# Tuning a nanobody against pyridoxamine 5'-phosphate oxidase

The site on this pyridoxamine 5'-phosphate oxidase, from a Terrabacteria group organism, posed a mixed chemical problem. A proline-rich helical stretch and neighboring strand and loop residues offered nonpolar surface, with acidic and basic side chains close by. A binder had to cover the greasy parts while accommodating the charges. All structures and binding effects here were computed, and none was tested at the bench.

Target sequence: MADIQKIYDFLDQAGVFFLATEDGDQPKCRPLGFKMMDQHTLYFGIGTHKNVYRQLQKNPKCEICACIKDHFLRWYGEAVFESDPVYEEKALRIMPPLKDIYNEKTGYHMGVFHLVHSRAEFCDITGHPEDTLDI

Starting nanobody: QVQLVESGGGLVQPGGRLRLSCAASGFTFSITAMQWYRQSPGTERELVAAIRTKGDKTDYGDSVKGRFTISRDNAKTTVYLEMNSLKPEDTATYYCSAFNGVGLYWGRGTQVTVSS

Folding the sequences together gives this model.
């Protein structure tokens, strides 16, 4: 899927990207760095013990934003979390340091999610969308 | 600015050995997990090795276990990959990676070519 691969490549080059969520009437935003592609779906992970997880349970609408020099990506839609534990297992295999956070000793689990009903806008320094994708 | 600069790649014959280095700057190295990944044309990037902040825990991809060793020197802010018994299948661009619990950063990569 060329469209989702373009998003993946942008986030990969950016290295760090930001997830915006709603906390009632207060927007919240935090950095993320982990992503994985599985069967043409792009997944992200957050701890189920974190405020961001609770925020997305109440309102799944969110945006991922990333910058590379004069260009930025705004990718917004609805977060859908996976119930199958295989996705957490895959994440830990791809990025073993996550095992220091998510393990039997801490009792923490990674919530793995992807976006649906989404739109990606690739913008230049003026903020004008150069390309727009519906996913 | 985070910088990861790989070195030590090159051309080597099957059965040979190489040592890769990754010089890191722009972040607190001693609290950062470090990794090596590799990618060949037409393939997905794959984990080669990972090392925790104190060097006390390591992980390896199945295809390199027993042949490759990751290590780190926190005083020199450098991570290493010792590659022994090299095979043509090890031909790839090798990337140094840093993970501090939030951000994930990549070097530009160094080419390793194993051919007779």
């Amino acid at each position: 899927m060329a469209d989702i691969q373009k998003i993946y490549d942008f986030l990969d080059q950016a290295g760090v990207f930001f997830l915006a969520t709603e906390d009632g009437d207060q927007p919240k935003c935090r950095p993320l760095g982990f992503k994985m592609m599985d069967q043409h779906t792009l997944y992200f992970g957050i701890g189920t013990h974190k405020n961001v997880y609770r925020q997305l349970q109440k309102n799944p609408k969110c945006e991922i934003c990333a910058c590379i020099k004069d260009h930025f990506l705004r990718w917004y839609g609805e977060a859908v979390f996976e119930s199958d534990p295989v996705y957490e297992e895959k994440a830990l295999r791809i990025m073993p340091p996550l095992k220091d956070i998510y393990n039997e000793k801490t009792g923490y689990h990674m919530g793995v999610f992807h976006l649906v009903h989404s739109r990606a806008e690739f913008c230049d320094i003026t903020g004008h969308p150069e390309d727009t994708l519906d996913i | 600015q985070v910088q990861l600069v790989e070195s030590g790649g090159g051309l080597v014959q099957p059965g040979g050995r190489l040592r890769l280095s990754c010089a890191a700057s722009g972040f607190t190295f001693s609290i950062t997990a470090m990794q090596w990944y590799r990618q060949s044309p037409g393939t997905e990037r794959e984990l080669v090795a990972a090392i925790r902040t104190k060097g006390d825990k390591t992980d390896y991809g199945d295809s390199v276990k027993g042949r490759f060793t990751i290590s780190r020197d926190n005083a020199k802010t450098t991570v290493y990959l010792e590659m022994n018994s090299l095979k043509p299948e090890d031909t790839a661009t090798y990337y140094c990676s840093a993970f501090n619990g939030v951000g994930l950063y990549w070097g530009r990569g160094t080419q390793v070519t194993v051919s007779s």

Numbering runs sequentially along each chain, without an antibody scheme. Every substitution was in the nanobody, and each mutant was compared with the parent, meaning the best design up to that point.

## V102->H

V102, in CDR3, packed against target P31 and shared a backbone hydrogen bond with target G33. Predicted binding went down with histidine. H102 only grazed target L32 and G33, and both earlier contacts were gone. A flat, polar ring was probably a poor replacement for a compact aliphatic group.

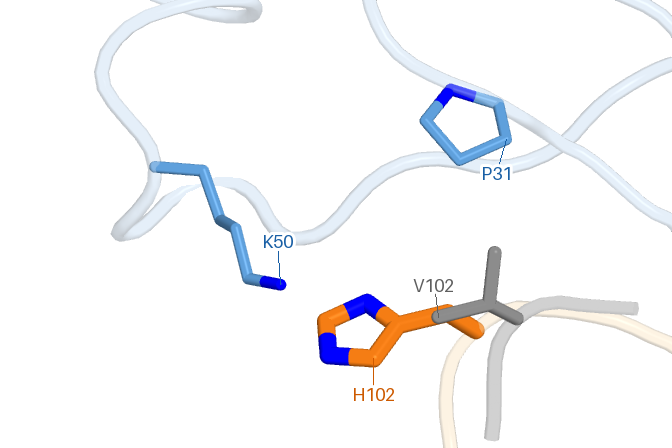
V102->H with target P31 and K50; close-ups show the old side chain in gray, the new one in orange and target residues in blue. Dashes in these pictures mark polar contacts in a single prediction; the text follows the consensus of the predictions, so the two can differ.

## R52->I

R52, in CDR2, formed a salt bridge with target D100, hydrogen-bonded to the backbone of target P96 and lay against target P97 and D100. The predicted effect of isoleucine was much weaker binding. The complex could not be modeled with confidence. Isoleucine has neither a charge nor a side-chain donor, so the lost polar interactions were a plausible cause.

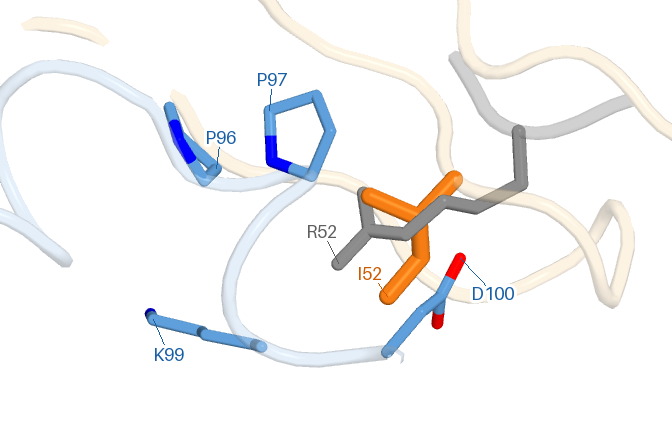
R52->I with target P96, P97, K99 and D100.

## R52->T and L104->I

This mutant changed both R52, the partner of target D100, and CDR3 residue L104, which rested on target G33 and M95. The binding prediction was far poorer than the parent's. No reliable binding mode emerged. Losing arginine might have been enough, so this said little about isoleucine at 104.

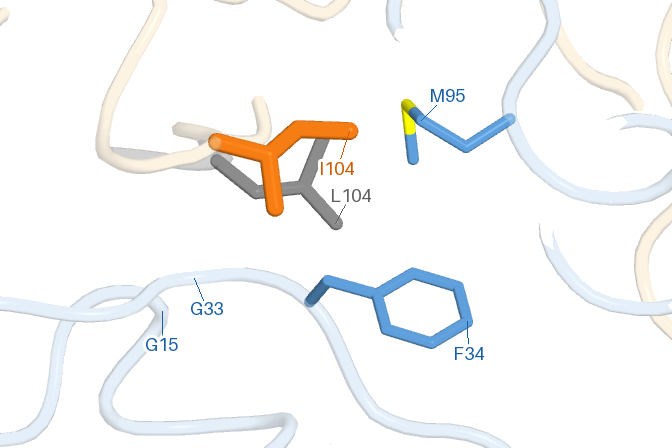
L104->I with target G15, G33, F34 and M95.

## A50->E and V102->W

A50, in CDR2, touched target P96, while V102 met target P31 and G33. With both enlarged, predicted binding fell sharply. The nanobody's placement became uncertain. A carboxylate against proline or a bulky indole in valine's place could each have been responsible.

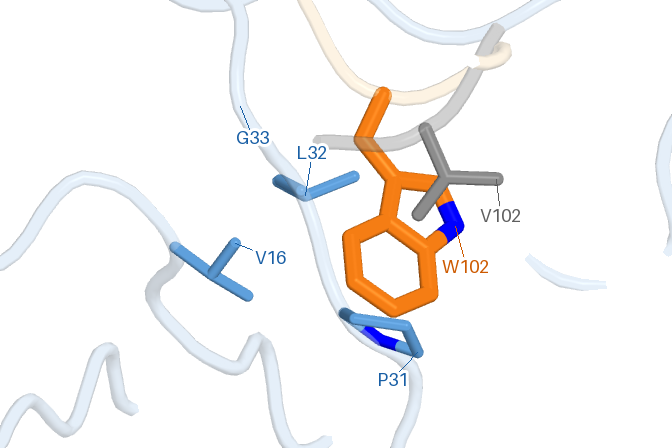
V102->W with target V16, P31, L32 and G33.

## Y105->L

Y105, in CDR3, lay against target V16. Leucine was expected to strengthen binding, and this mutant became the parent. L105 itself made no consistent target contact. Elsewhere, nanobody Q35 picked up target P97 while R52 lost its packing there. These contacts did not explain the gain, which may have come from how the loop settled.

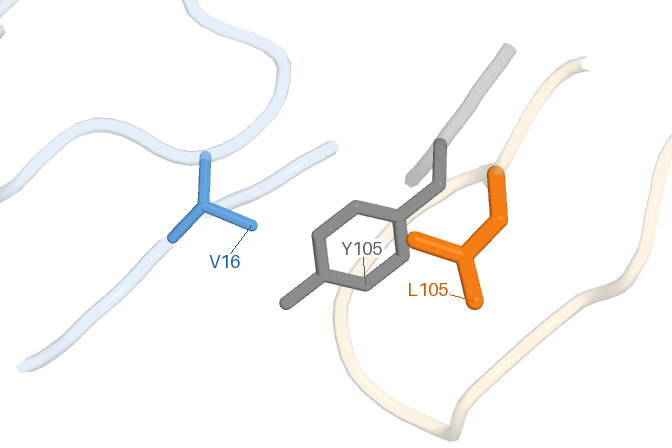
Y105->L with target V16.

## L104->Y

In the new parent, L104 packed against target M95. Tyrosine was predicted to weaken binding. Y104 touched both target M95 and P97, so reaching more of the target was not enough. The rigid ring may have fitted less comfortably than leucine.

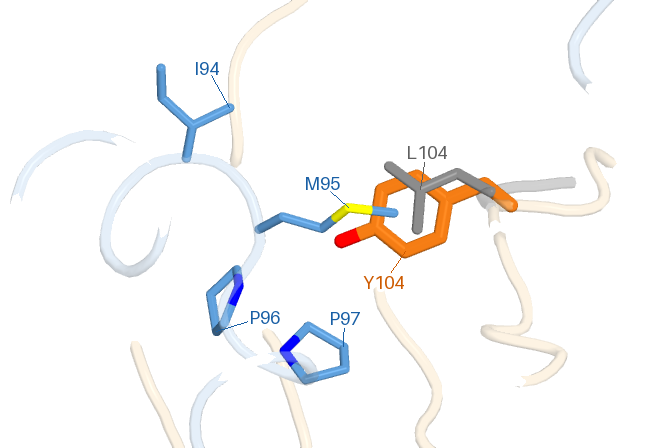
L104->Y with target I94, M95, P96 and P97.

## T32->K and F99->Y

T32, in CDR1, had no persistent target contact, and F99, in CDR3, covered target M95 and P97. Predicted binding rose, and both substitutions were carried forward. K32 also stayed off the target, while Y99 kept phenylalanine's partners. Nanobody Q35 lost target P97, and R52 stopped packing against target D100 but retained the salt bridge. The contacts offered no clear explanation, and neither substitution could be credited alone.

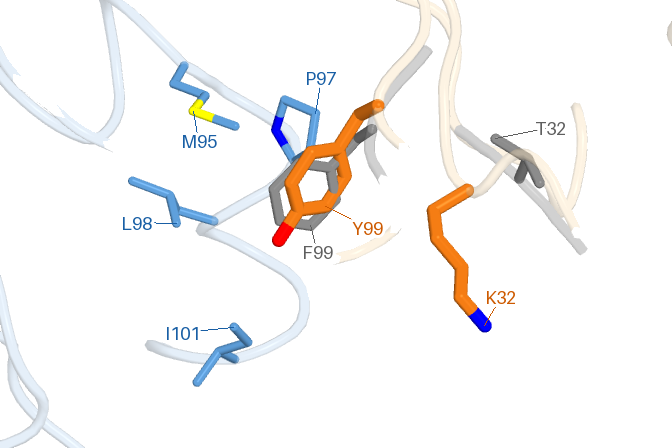
F99->Y and T32->K with target M95, P97, L98 and I101.

## R52->M and D59->V

R52 now touched target P97 and paired with target D100. Its CDR2 neighbor D59 touched target P96 and paired with target K99. The computed result of replacing both was much weaker binding. Modeling gave no trustworthy complex. Removing complementary charges beside the prolines was a reasonable explanation, although D59's share remained unknown.

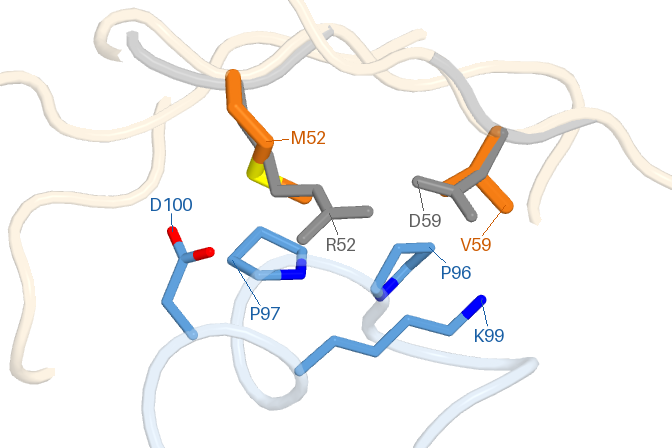
R52->M and D59->V, overlaid on the parent's pose, with target P96, P97, K99 and D100.

## V102->R

In this parent, V102 nestled against target V16, P31 and L32. Arginine lowered the binding prediction. R102 kept only target P31, while nanobody Q35 regained target P97. A long, charged side chain seemed unable to fill the nonpolar patch as valine had.

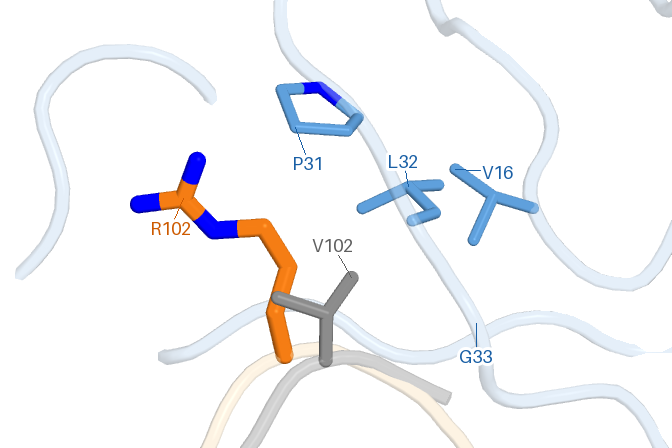
V102->R with target V16, P31, L32 and G33.

## G103->P

G103, in CDR3, only brushed target G33. Predicted binding declined with proline, even though P103 packed against target G33 and M95. Proline restricts the backbone and removes an amide hydrogen, which may have cost more than the added packing returned.

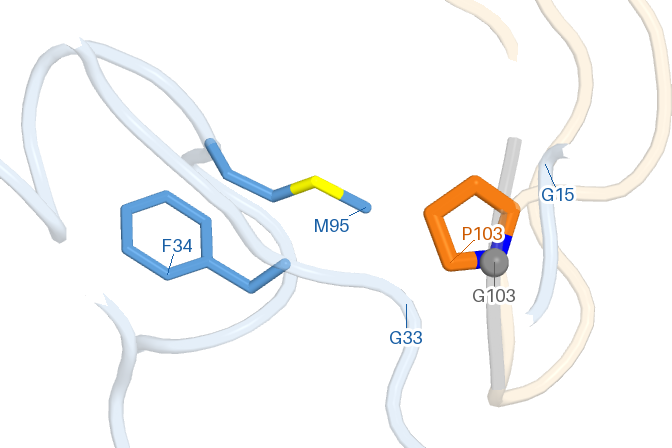
G103->P with target G15, G33, F34 and M95.

## L104->Y alongside K32 and Y99

Tyrosine again replaced the L104 that rested on target M95, this time in the parent carrying K32 and Y99. Binding was expected to be much weaker. Y104 still touched target M95, but nanobody Y99 no longer did. In both backgrounds, a large ring at 104 may have crowded the aromatic residue at 99.

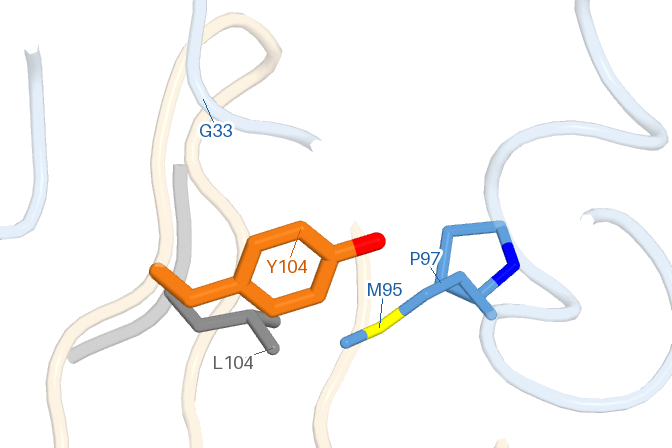
L104->Y with target G33, M95 and P97.

## A50->K

The methyl group of A50 sat against target P96. The prediction for lysine was far below the parent's. No dependable docking arrangement was found. There was probably too little room for a long side chain, and a proline ring offers nothing to compensate a charge.

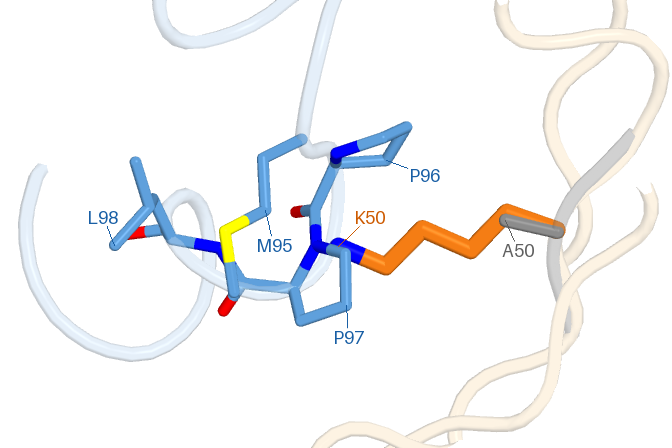
A50->K, overlaid on the parent's pose, with target M95, P96, P97 and L98.

## Y99->F and L105->Y

Y99 covered target M95 and P97, and L105 had no lasting target contact. Restoring both starting residues, with K32 retained, reduced predicted binding. F99 kept the same partners, and Y105 made no stable contact. Nanobody A50 gained target P97, while V102 lost target V16, a possible source of the drop. K32 alone did not match the parent, but the two reversions could not be separated.

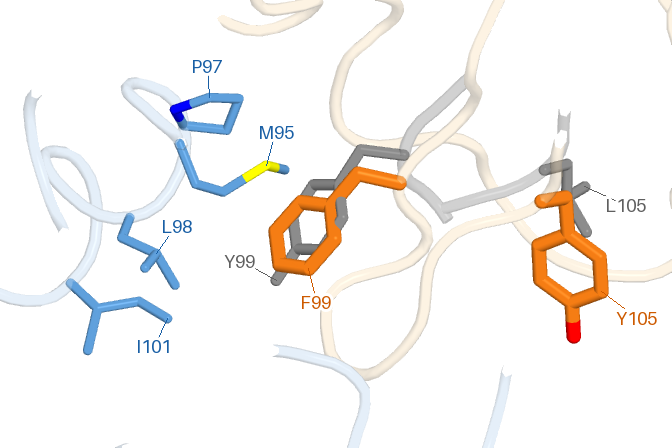
Y99->F and L105->Y with target M95, P97, L98 and I101.

## V102->N

Asparagine replaced the V102 that packed against target V16, P31 and L32. The predicted effect was much weaker binding. N102 made a backbone hydrogen bond to target G33 but lost all of that packing. As asparagine is close to valine in size, this suggested that nonpolar character mattered.

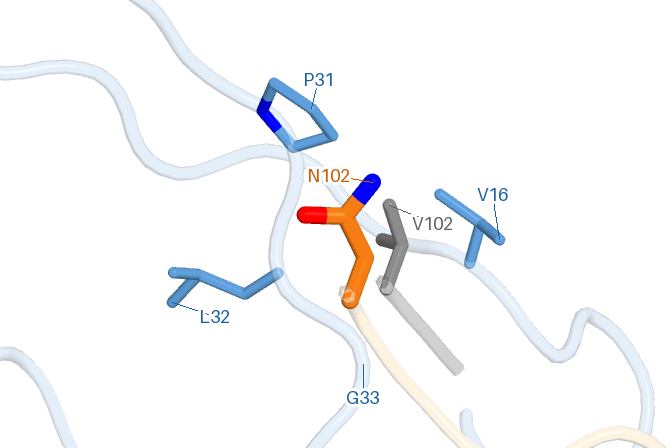
V102->N with target V16, P31, L32 and G33.

## V102->I

The same valine, on target V16, P31 and L32, was extended by a carbon. The binding prediction improved, and this mutant became the parent. I102 gave up target L32 but combined packing on target V16 and P31 with the backbone hydrogen bond to target G33. Isoleucine is beta-branched and nonpolar like valine, and it plausibly filled the patch while letting the backbones pair.

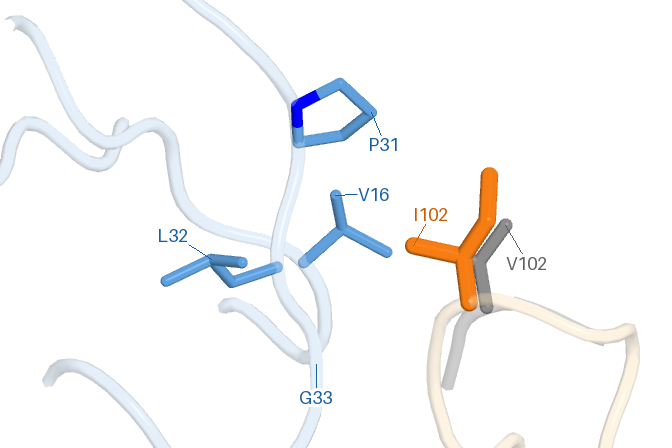
V102->I with target V16, P31, L32 and G33.

## A50->V

A50 still rested on target P96. With valine, predicted binding went down. V50 touched both target P96 and P97, but its extra bulk may have held neighboring residues away from their best positions. That fitted the picture of a tight space suggested by lysine.

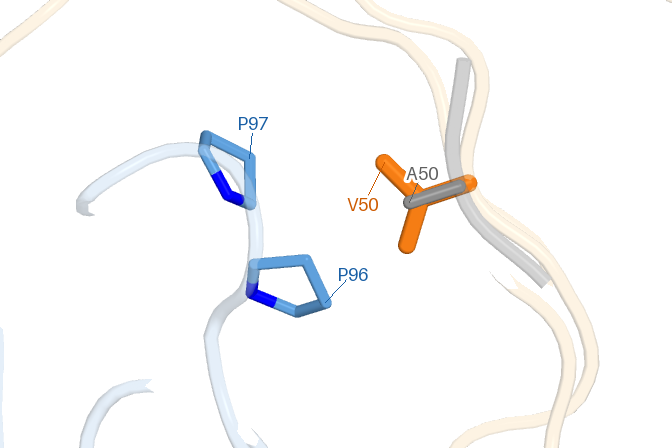
A50->V with target P96 and P97.

## R52->K

Lysine kept the positive charge of R52, which lay on target P97 and bridged to target D100. Binding was expected to be far weaker. The model yielded no convincing complex, as with every other replacement of this arginine. Charge alone was apparently insufficient, and the reach and flat, multi-donor shape of the guanidinium group probably mattered too.

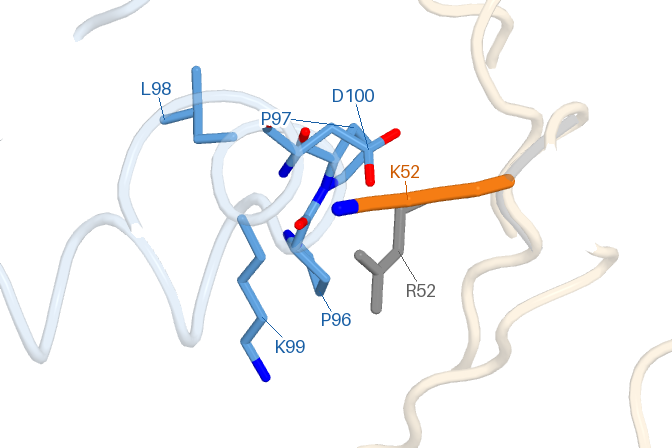
R52->K, overlaid on the parent's pose, with target P96, P97, L98, K99 and D100.

## The best design

The best design carried T32->K, F99->Y, V102->I and Y105->L. It was predicted to bind far better than the starting nanobody, with a confidently modeled interface.

Final sequence: QVQLVESGGGLVQPGGRLRLSCAASGFTFSIKAMQWYRQSPGTERELVAAIRTKGDKTDYGDSVKGRFTISRDNAKTTVYLEMNSLKPEDTATYYCSAYNGIGLLWGRGTQVTVSS

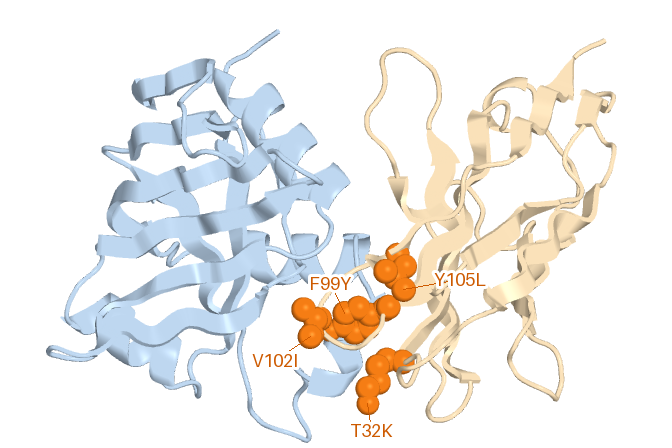
The final complex, with the target in pale blue, the nanobody in pale orange and side chains that differ from the start as orange spheres.

## What this target wants from a binder

The predictions favored a close nonpolar fit around target M95, P96 and P97, flanked by complementary charges. On the nanobody, that meant a small alanine at 50, leucine at 104 and, most clearly, arginine at 52 facing target D100. An aromatic ring at 99 and D59 opposite target K99 completed the arrangement, though neither was varied alone.

At target V16 and P31, the models preferred a branched aliphatic residue at nanobody position 102, ideally isoleucine, followed by glycine at 103. Leucine beat tyrosine at 105 for unclear reasons.

Other modeled contacts were never varied. Nanobody A33 and L47 packed on the target prolines, nanobody Y37 hydrogen-bonded to the backbone of target I94, and nanobody R45 paired with target D12 despite lying near the like-charged target K35.

The predictions argued against replacing R52, enlarging A50, or placing polar or charged residues at 102, proline at 103 or tyrosine at 104. Several mutants touched more of the target yet had weaker predicted binding, so fit appeared to matter more than added contact.